Interviewer: Near the start of this target there is a phenylalanine on a helix, a large aromatic side chain that several binder residues crowd around at once. The target is an endolysin, one of the enzymes that phages use to break open bacterial cell walls. The binder is a minibinder of 67 residues.
The target sequence is: MDVKPFFDAAREIAGGKLTQAQVDELNKVINNTLAPSEVNISDLGVDLIRQFEGLRTSAYPDSVGVWTIGYGTTRYPNGVAVKKGDTCTEAQAKAYMKNDLQKFVRAVNKLVTVPLKQTQFDALVSLVYNIGETAFAGSTLLKKLNAKDYAGAADQFLVWNKGRVKGVLQVIPGLTNRRKAEKKYFEQ
The starting binder is: DEEEKYRKLMFHMFRIVARFNKKKAIKFFMKALRKQGVKVTAKSLEDILKIKDPKKAQKEFLKLFNQ

The predicted pose of the binder on its target:
Amino acid sequence: MDVKPFFDAAREIAGGKLTQAQVDELNKVINNTLAPSEVNISDLGVDLIRQFEGLRTSAYPDSVGVWTIGYGTTRYPNGVAVKKGDTCTEAQAKAYMKNDLQKFVRAVNKLVTVPLKQTQFDALVSLVYNIGETAFAGSTLLKKLNAKDYAGAADQFLVWNKGRVKGVLQVIPGLTNRRKAEKKYFEQ
Amino acid sequence: DEEEKYRKLMFHMFRIVARFNKKKAIKFFMKALRKQGVKVTAKSLEDILKIKDPKKAQKEFLKLFNQ
């Protein structure tokens, strides 16, 4: 997009000259408006994630006593914490999950510097939702991905399949199945 | 998508340059919009500038293109 006409208009309206502060403000707005749109998770990507999460339409305490509802929501989109006695519909639970995913959407957009298909983006959001941003940021998966090694990155999903059982880190079959599904979705 | 970015840029530019000179900004943008076939009045542009919420102001500005 040619921005010269916008600057010509601004100079005319300002009486012929623009101050440096005015130029800087105009450049900031132009850059922010014309910046590439960040990718967001698709509805199919939300469905990928929620297939591994149980739906609860009544609030329940998790293993550490935090009130939880839907597909694992602990805070509503308005910032209010889930409370004992709260209920929701499945449609509300899905909307809450999409909102909960936004910080992981931002993490993937921030950390990945190479082009992604929508299926690849959705699979990465699913992984980051489960393992966390810190683990993803330091991962071999991300390193390979940012080197445009998409096949190597796909294989790296499979390594995120461990959890602690009685203090011992070991492979969890449910995590392996989840990683395989995410890898398959990434490769579509 | 390119047209949507252009229209959003027009809105943001209008709000900024109206702070430089409101009357000139309204006159200029009214002429520019009318040249594109948009039905607009000086009052409709002035009313958009009075909207404090930027998201609401943008929404009203973008509606001008859907008449």

Designer: That phenylalanine is the target's F6. Around it lie other greasy residues of the target, among them I13, L26, V29, I30 and L34, with the charged E12 and E25 nearby. The binder meets them mainly with its first helix, and its second helix covers the target's I13. Everything here, shapes and outcomes alike, is inferred by computation; none of it has been observed at the bench. I call the best design so far the reference, and each candidate is compared with it.

Interviewer: Take the first candidate: V to T at position 17, in the binder's first helix. What does it do?

Designer: It is favored by the calculation, so T17 enters the reference. The old valine touches the target's A10 and I13, and the threonine keeps both contacts. Binder F29 also gains a contact with I13. Threonine is close to valine in size, which probably explains why it fits; why it does better is less clear from the contacts.

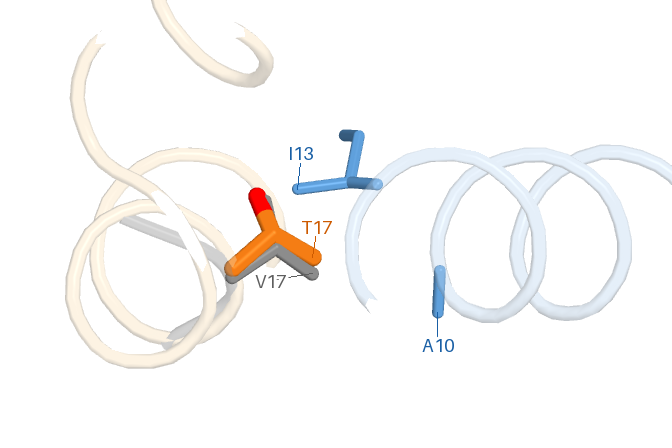
V to T at position 17 of the binder, old side chain gray and new one orange, with the target's A10 and I13 in blue. In every panel, a dashed line is a polar contact in that particular model; the text follows the consensus of the predictions, so the two can differ.

Interviewer: Next, Y to F at position 6, near the start of the same helix. Does losing the hydroxyl matter?

Designer: Predicted binding is unchanged, and the reference keeps Y6. Tyrosine lies against the target's M1 and F6, and phenylalanine covers the same pair. The likely reason is that the aromatic ring supplies most of what this spot needs.

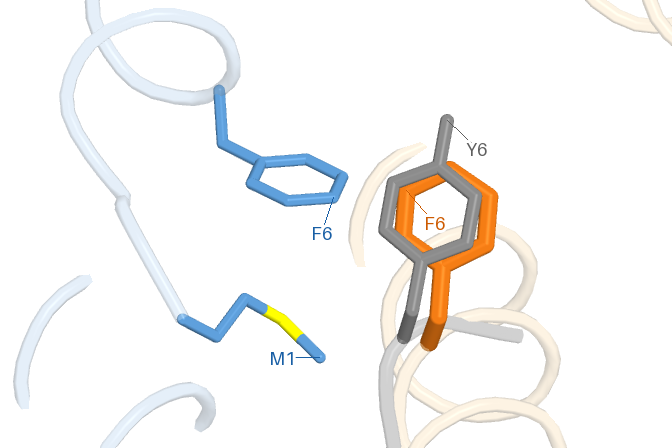
Y to F at position 6 of the binder, beside the target's M1 and F6.

Interviewer: What about M to S at position 10? That puts a small polar side chain where a long greasy one was.

Designer: The calculation sees no real difference, so M10 stays. The methionine rests on the target's F6, while the serine hardly reaches it. Binder residues Y6, L9 and M13 also touch F6, which may be why the loss costs so little.

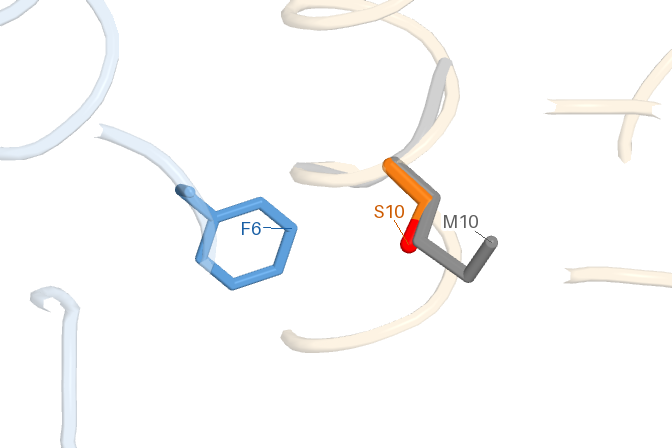
M to S at position 10 of the binder, beside the target's F6.

Interviewer: The next candidate moves to the fourth helix, with K to A at position 59. What becomes of it?

Designer: Predicted binding holds level, and K59 is retained. Neither the lysine nor the alanine has a lasting contact with the target, so a neutral result is what one would expect.

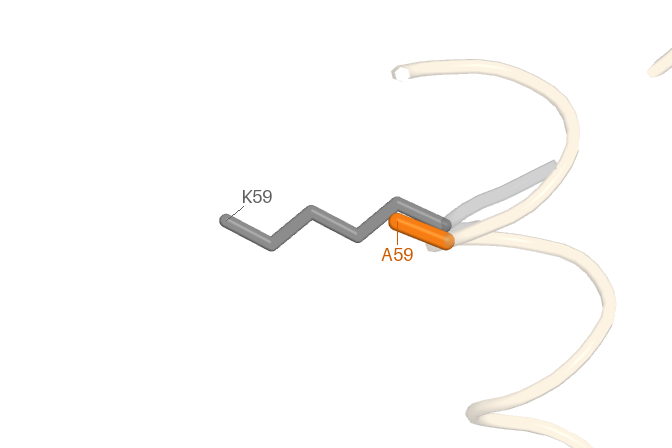
K to A at position 59 of the binder, with no target residue close enough to be drawn.

Interviewer: Now three changes arrive together: L to H at position 9, I to H at position 16, and K to M at position 24. How does the set fare?

Designer: It is strongly disfavored by the calculation, and the reference stands. Before the changes, L9 covers the target's F6, I30 and T33, I16 lies on E25, L26 and V29, and K24 touches I13. With all three in place, the model no longer finds a placement it trusts, so there are no new contacts to read. Two histidines in place of greasy side chains suit this oily surface poorly, which is a plausible cause, but the set can't show which change does the harm.

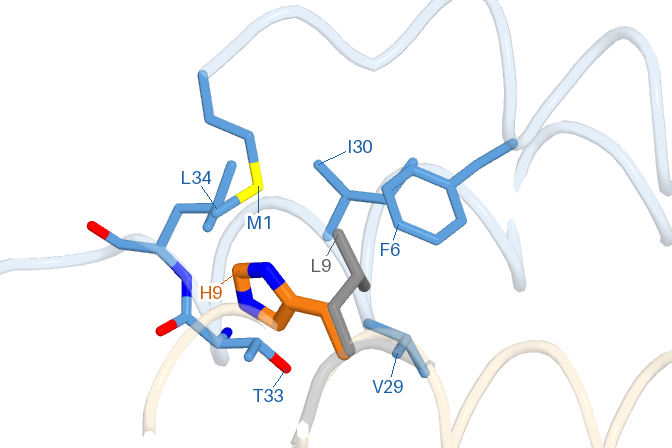
L to H at position 9 of the binder, laid onto the earlier design's pose, near the target's M1, F6, V29, I30, T33 and L34.

Interviewer: On the second helix, F to V at position 28 trades a big aromatic side chain for a smaller one. Which way does that go?

Designer: Predicted binding is improved, and V28 joins T17 in the reference. The phenylalanine touches the target's A9, E12 and I13; the valine keeps E12 and I13 but gives up A9. Elsewhere the binder gains: L9 reaches the target's L34, M13 reaches I30, and the side chain of K24 hydrogen-bonds to the backbone of E12. Perhaps the smaller side chain lets the rest of the binder settle closer, though that is an inference.

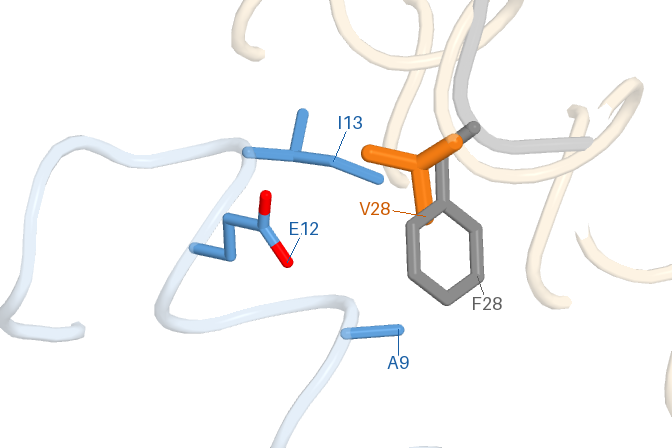
F to V at position 28 of the binder, beside the target's A9, E12 and I13.

Interviewer: Then E to L at position 4, at the front of the first helix. Does a greasy residue help there?

Designer: It makes no difference to predicted binding, and E4 remains. Neither side chain holds on to the target. Two contacts made by other binder residues disappear, M13 on the target's I30 and the K24 hydrogen bond to the backbone of E12, yet the prediction doesn't move. Those two contacts may therefore count for little.

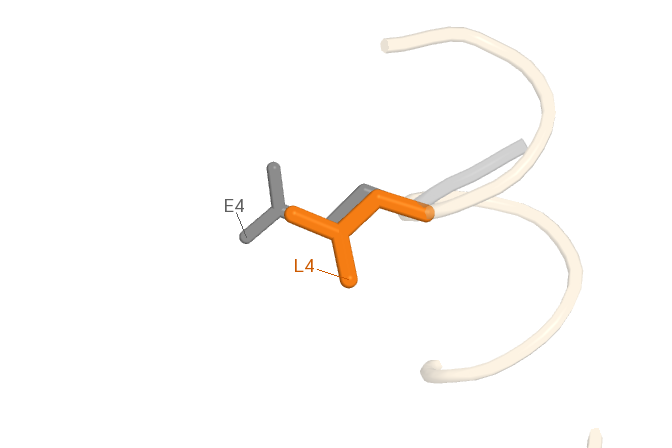
E to L at position 4 of the binder, with no target residue close enough to be drawn.

Interviewer: Another set of three: L to A at position 9, M to V at position 13, and K to F at position 24. What is the verdict?

Designer: Predicted binding is sharply reduced, so nothing is carried forward. In the reference, L9 covers the target's F6, I30, T33 and L34, M13 covers F6, L26 and I30, and K24 sits on E12 and I13. The candidate has no pose the model can stand behind. Two of the changes shrink greasy side chains facing the middle of the site, which probably leaves it underfilled, but the blame can't be divided among the three.

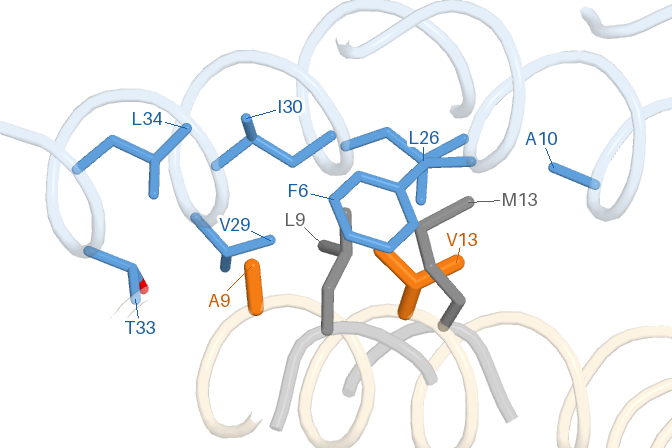
L to A at position 9 and M to V at position 13 of the binder, near the target's F6, A10, L26, V29, I30, T33 and L34.

Interviewer: And K to A at position 5, Y to W at position 6, and F to H at position 20, all in the first helix?

Designer: This candidate is also heavily disfavored, and the reference is kept. K5 lies along the target's L34 and its side chain hydrogen-bonds to that residue's backbone. Y6 covers M1 and F6, and F20 fills a patch formed by A14, L18 and Q22. Once changed, the complex has no reliable predicted arrangement. Histidine is smaller and more polar than phenylalanine, so position 20 is a reasonable suspect, but no more than that.

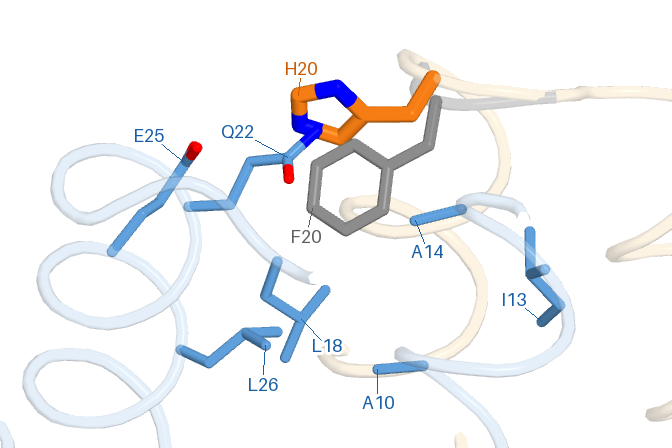
F to H at position 20 of the binder, laid onto the earlier design's pose, near the target's A10, I13, A14, L18, Q22, E25 and L26.

Interviewer: Position 24 has so far changed only in company. What happens with K to A there alone?

Designer: Predicted binding is unchanged, and K24 stays for now. The alanine loses the hydrogen bond to the backbone of the target's E12 but still touches I13, and binder V28 picks up A9. The lysine's extra reach seems to be worth little here.

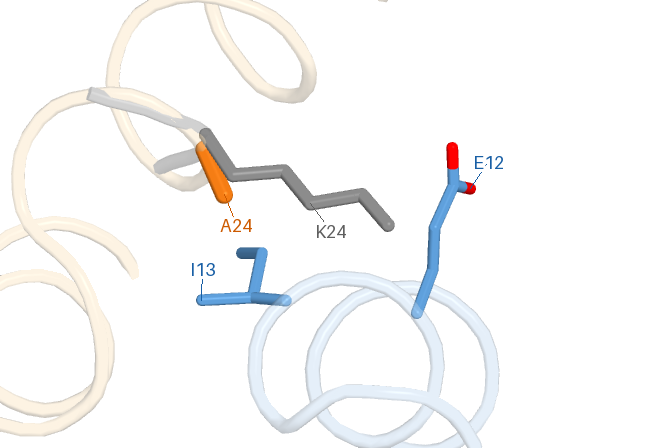
K to A at position 24 of the binder, beside the target's E12 and I13.

Interviewer: The same K to A at position 24 returns with F to Y at position 29 and N to D at position 66. Does the company change the result?

Designer: It does: the trio is favored by the calculation, and A24, Y29 and D66 all enter the reference. A24 keeps the target's I13, Y29 touches I13 just as F29 did, and V28 again reaches A9. Position 66, on the fourth helix, has no lasting contact before or after. Since the alanine alone is neutral, the gain seems to need one or both of the other changes, and the contacts don't say which.

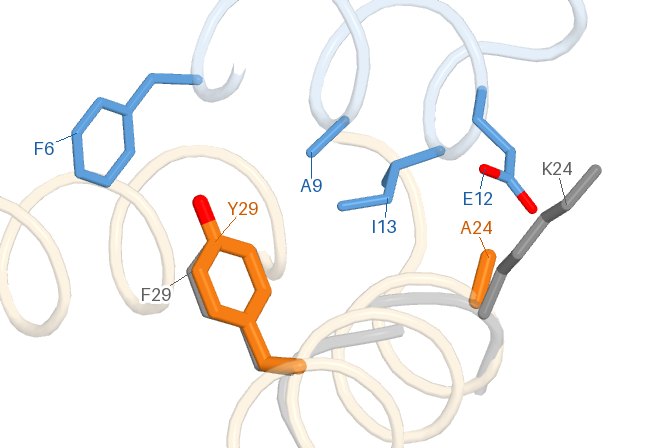
K to A at position 24 and F to Y at position 29 of the binder, near the target's F6, A9, E12 and I13.

Interviewer: M to S at position 10 is tried again on this new reference. Is the answer any different?

Designer: No, the prediction again stays put, and M10 is kept. The serine once more almost loses touch with the target's F6, which the neighboring binder residues still cover.

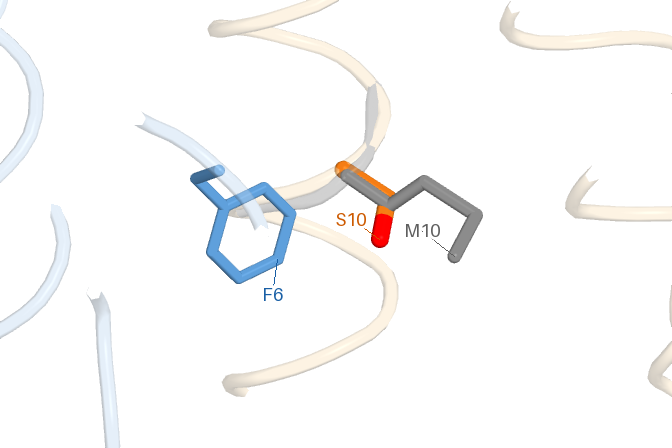
M to S at position 10 of the binder in the updated design, beside the target's F6.

Interviewer: What does E to I at position 3 do, close to the binder's first residue?

Designer: Nothing the calculation can detect, so E3 stays. Neither side chain meets the target steadily, and a greasy residue that touches nothing there has little to offer.

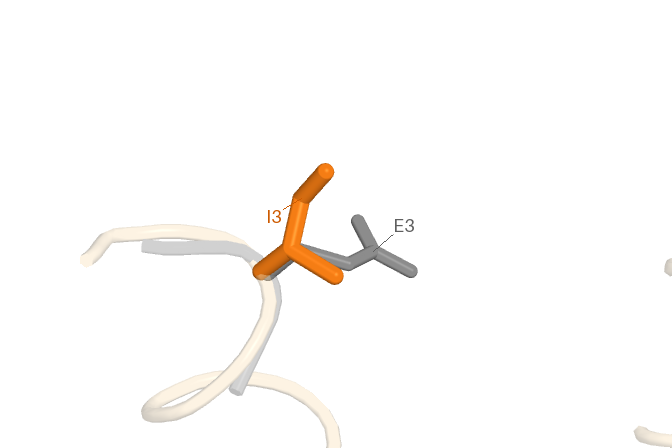
E to I at position 3 of the binder, with no target residue close enough to be drawn.

Interviewer: And Q to E at position 58, which adds a negative charge on the fourth helix?

Designer: Predicted binding is level with the reference, which keeps Q58. The residue is away from the target in both forms. A contact with the target's V29 passes from binder H12 to binder I16, a swap with no visible effect.

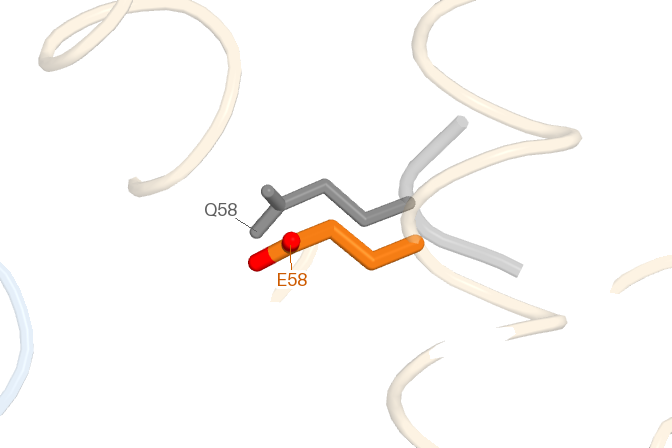
Q to E at position 58 of the binder, with no target residue close enough to be drawn.

Interviewer: Back to the middle of the site, then: L to F at position 9, on its own. Does a larger greasy side chain fill it better?

Designer: It is disfavored by the calculation, and L9 remains. The phenylalanine actually touches more of the target, adding M1, V3 and V29 to the F6, I30, T33 and L34 that leucine already covers. Meanwhile H12 lets go of V29, M13 trades I30 for V29, and I16 trades E25 for V29. The bulkier ring may push its neighbors out of their preferred places, so more contact at one residue isn't a gain overall.

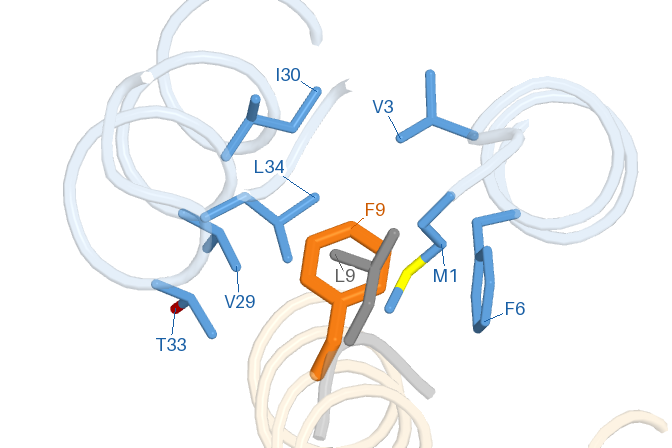
L to F at position 9 of the binder, near the target's M1, V3, F6, V29, I30, T33 and L34.

Interviewer: Which design stands as the overall best?

Designer: The one with T17, A24, V28, Y29 and D66. Its predicted binding is far better than the starting design's, and its modelled interface is a confident one.
The final sequence is: DEEEKYRKLMFHMFRITARFNKKAAIKVYMKALRKQGVKVTAKSLEDILKIKDPKKAQKEFLKLFDQ

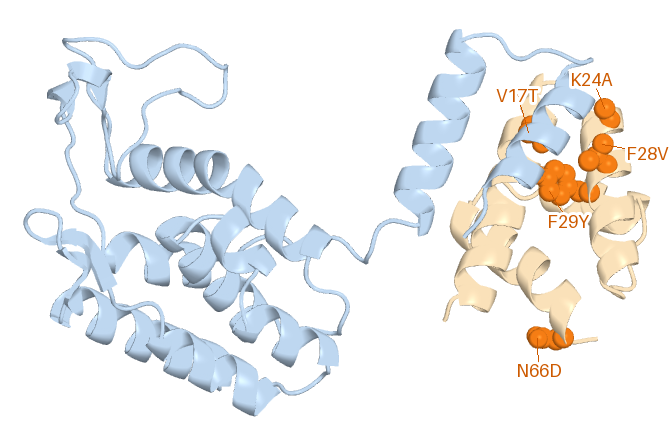
The whole final complex, target pale blue and binder pale orange, with the side chains that differ from the start as orange spheres.

Interviewer: What, then, does this target want from a binder?

Designer: The predictions favor a greasy first helix laid over the target's F6, L26, I30 and L34. Position 9 is central and suits leucine: phenylalanine alone is worse, and histidine and alanine appear only in sets that fail. Position 6 wants an aromatic ring, either tyrosine or phenylalanine; tryptophan is untested on its own. Positions 13, 16 and 20 are best left greasy, though the evidence comes from combined changes. Position 10 is forgiving, since serine does as well as methionine.

Around the target's I13, modest side chains do well: threonine at 17, valine at 28, and alanine at 24, which matches lysine. Tyrosine at 29 belongs to a favored set, but its own share is unknown. Changes at 3, 4, 58 and 59, away from the target, leave the prediction where it was. What to avoid is putting polar or undersized residues into the greasy center several at a time, and assuming that a bigger side chain must bind better.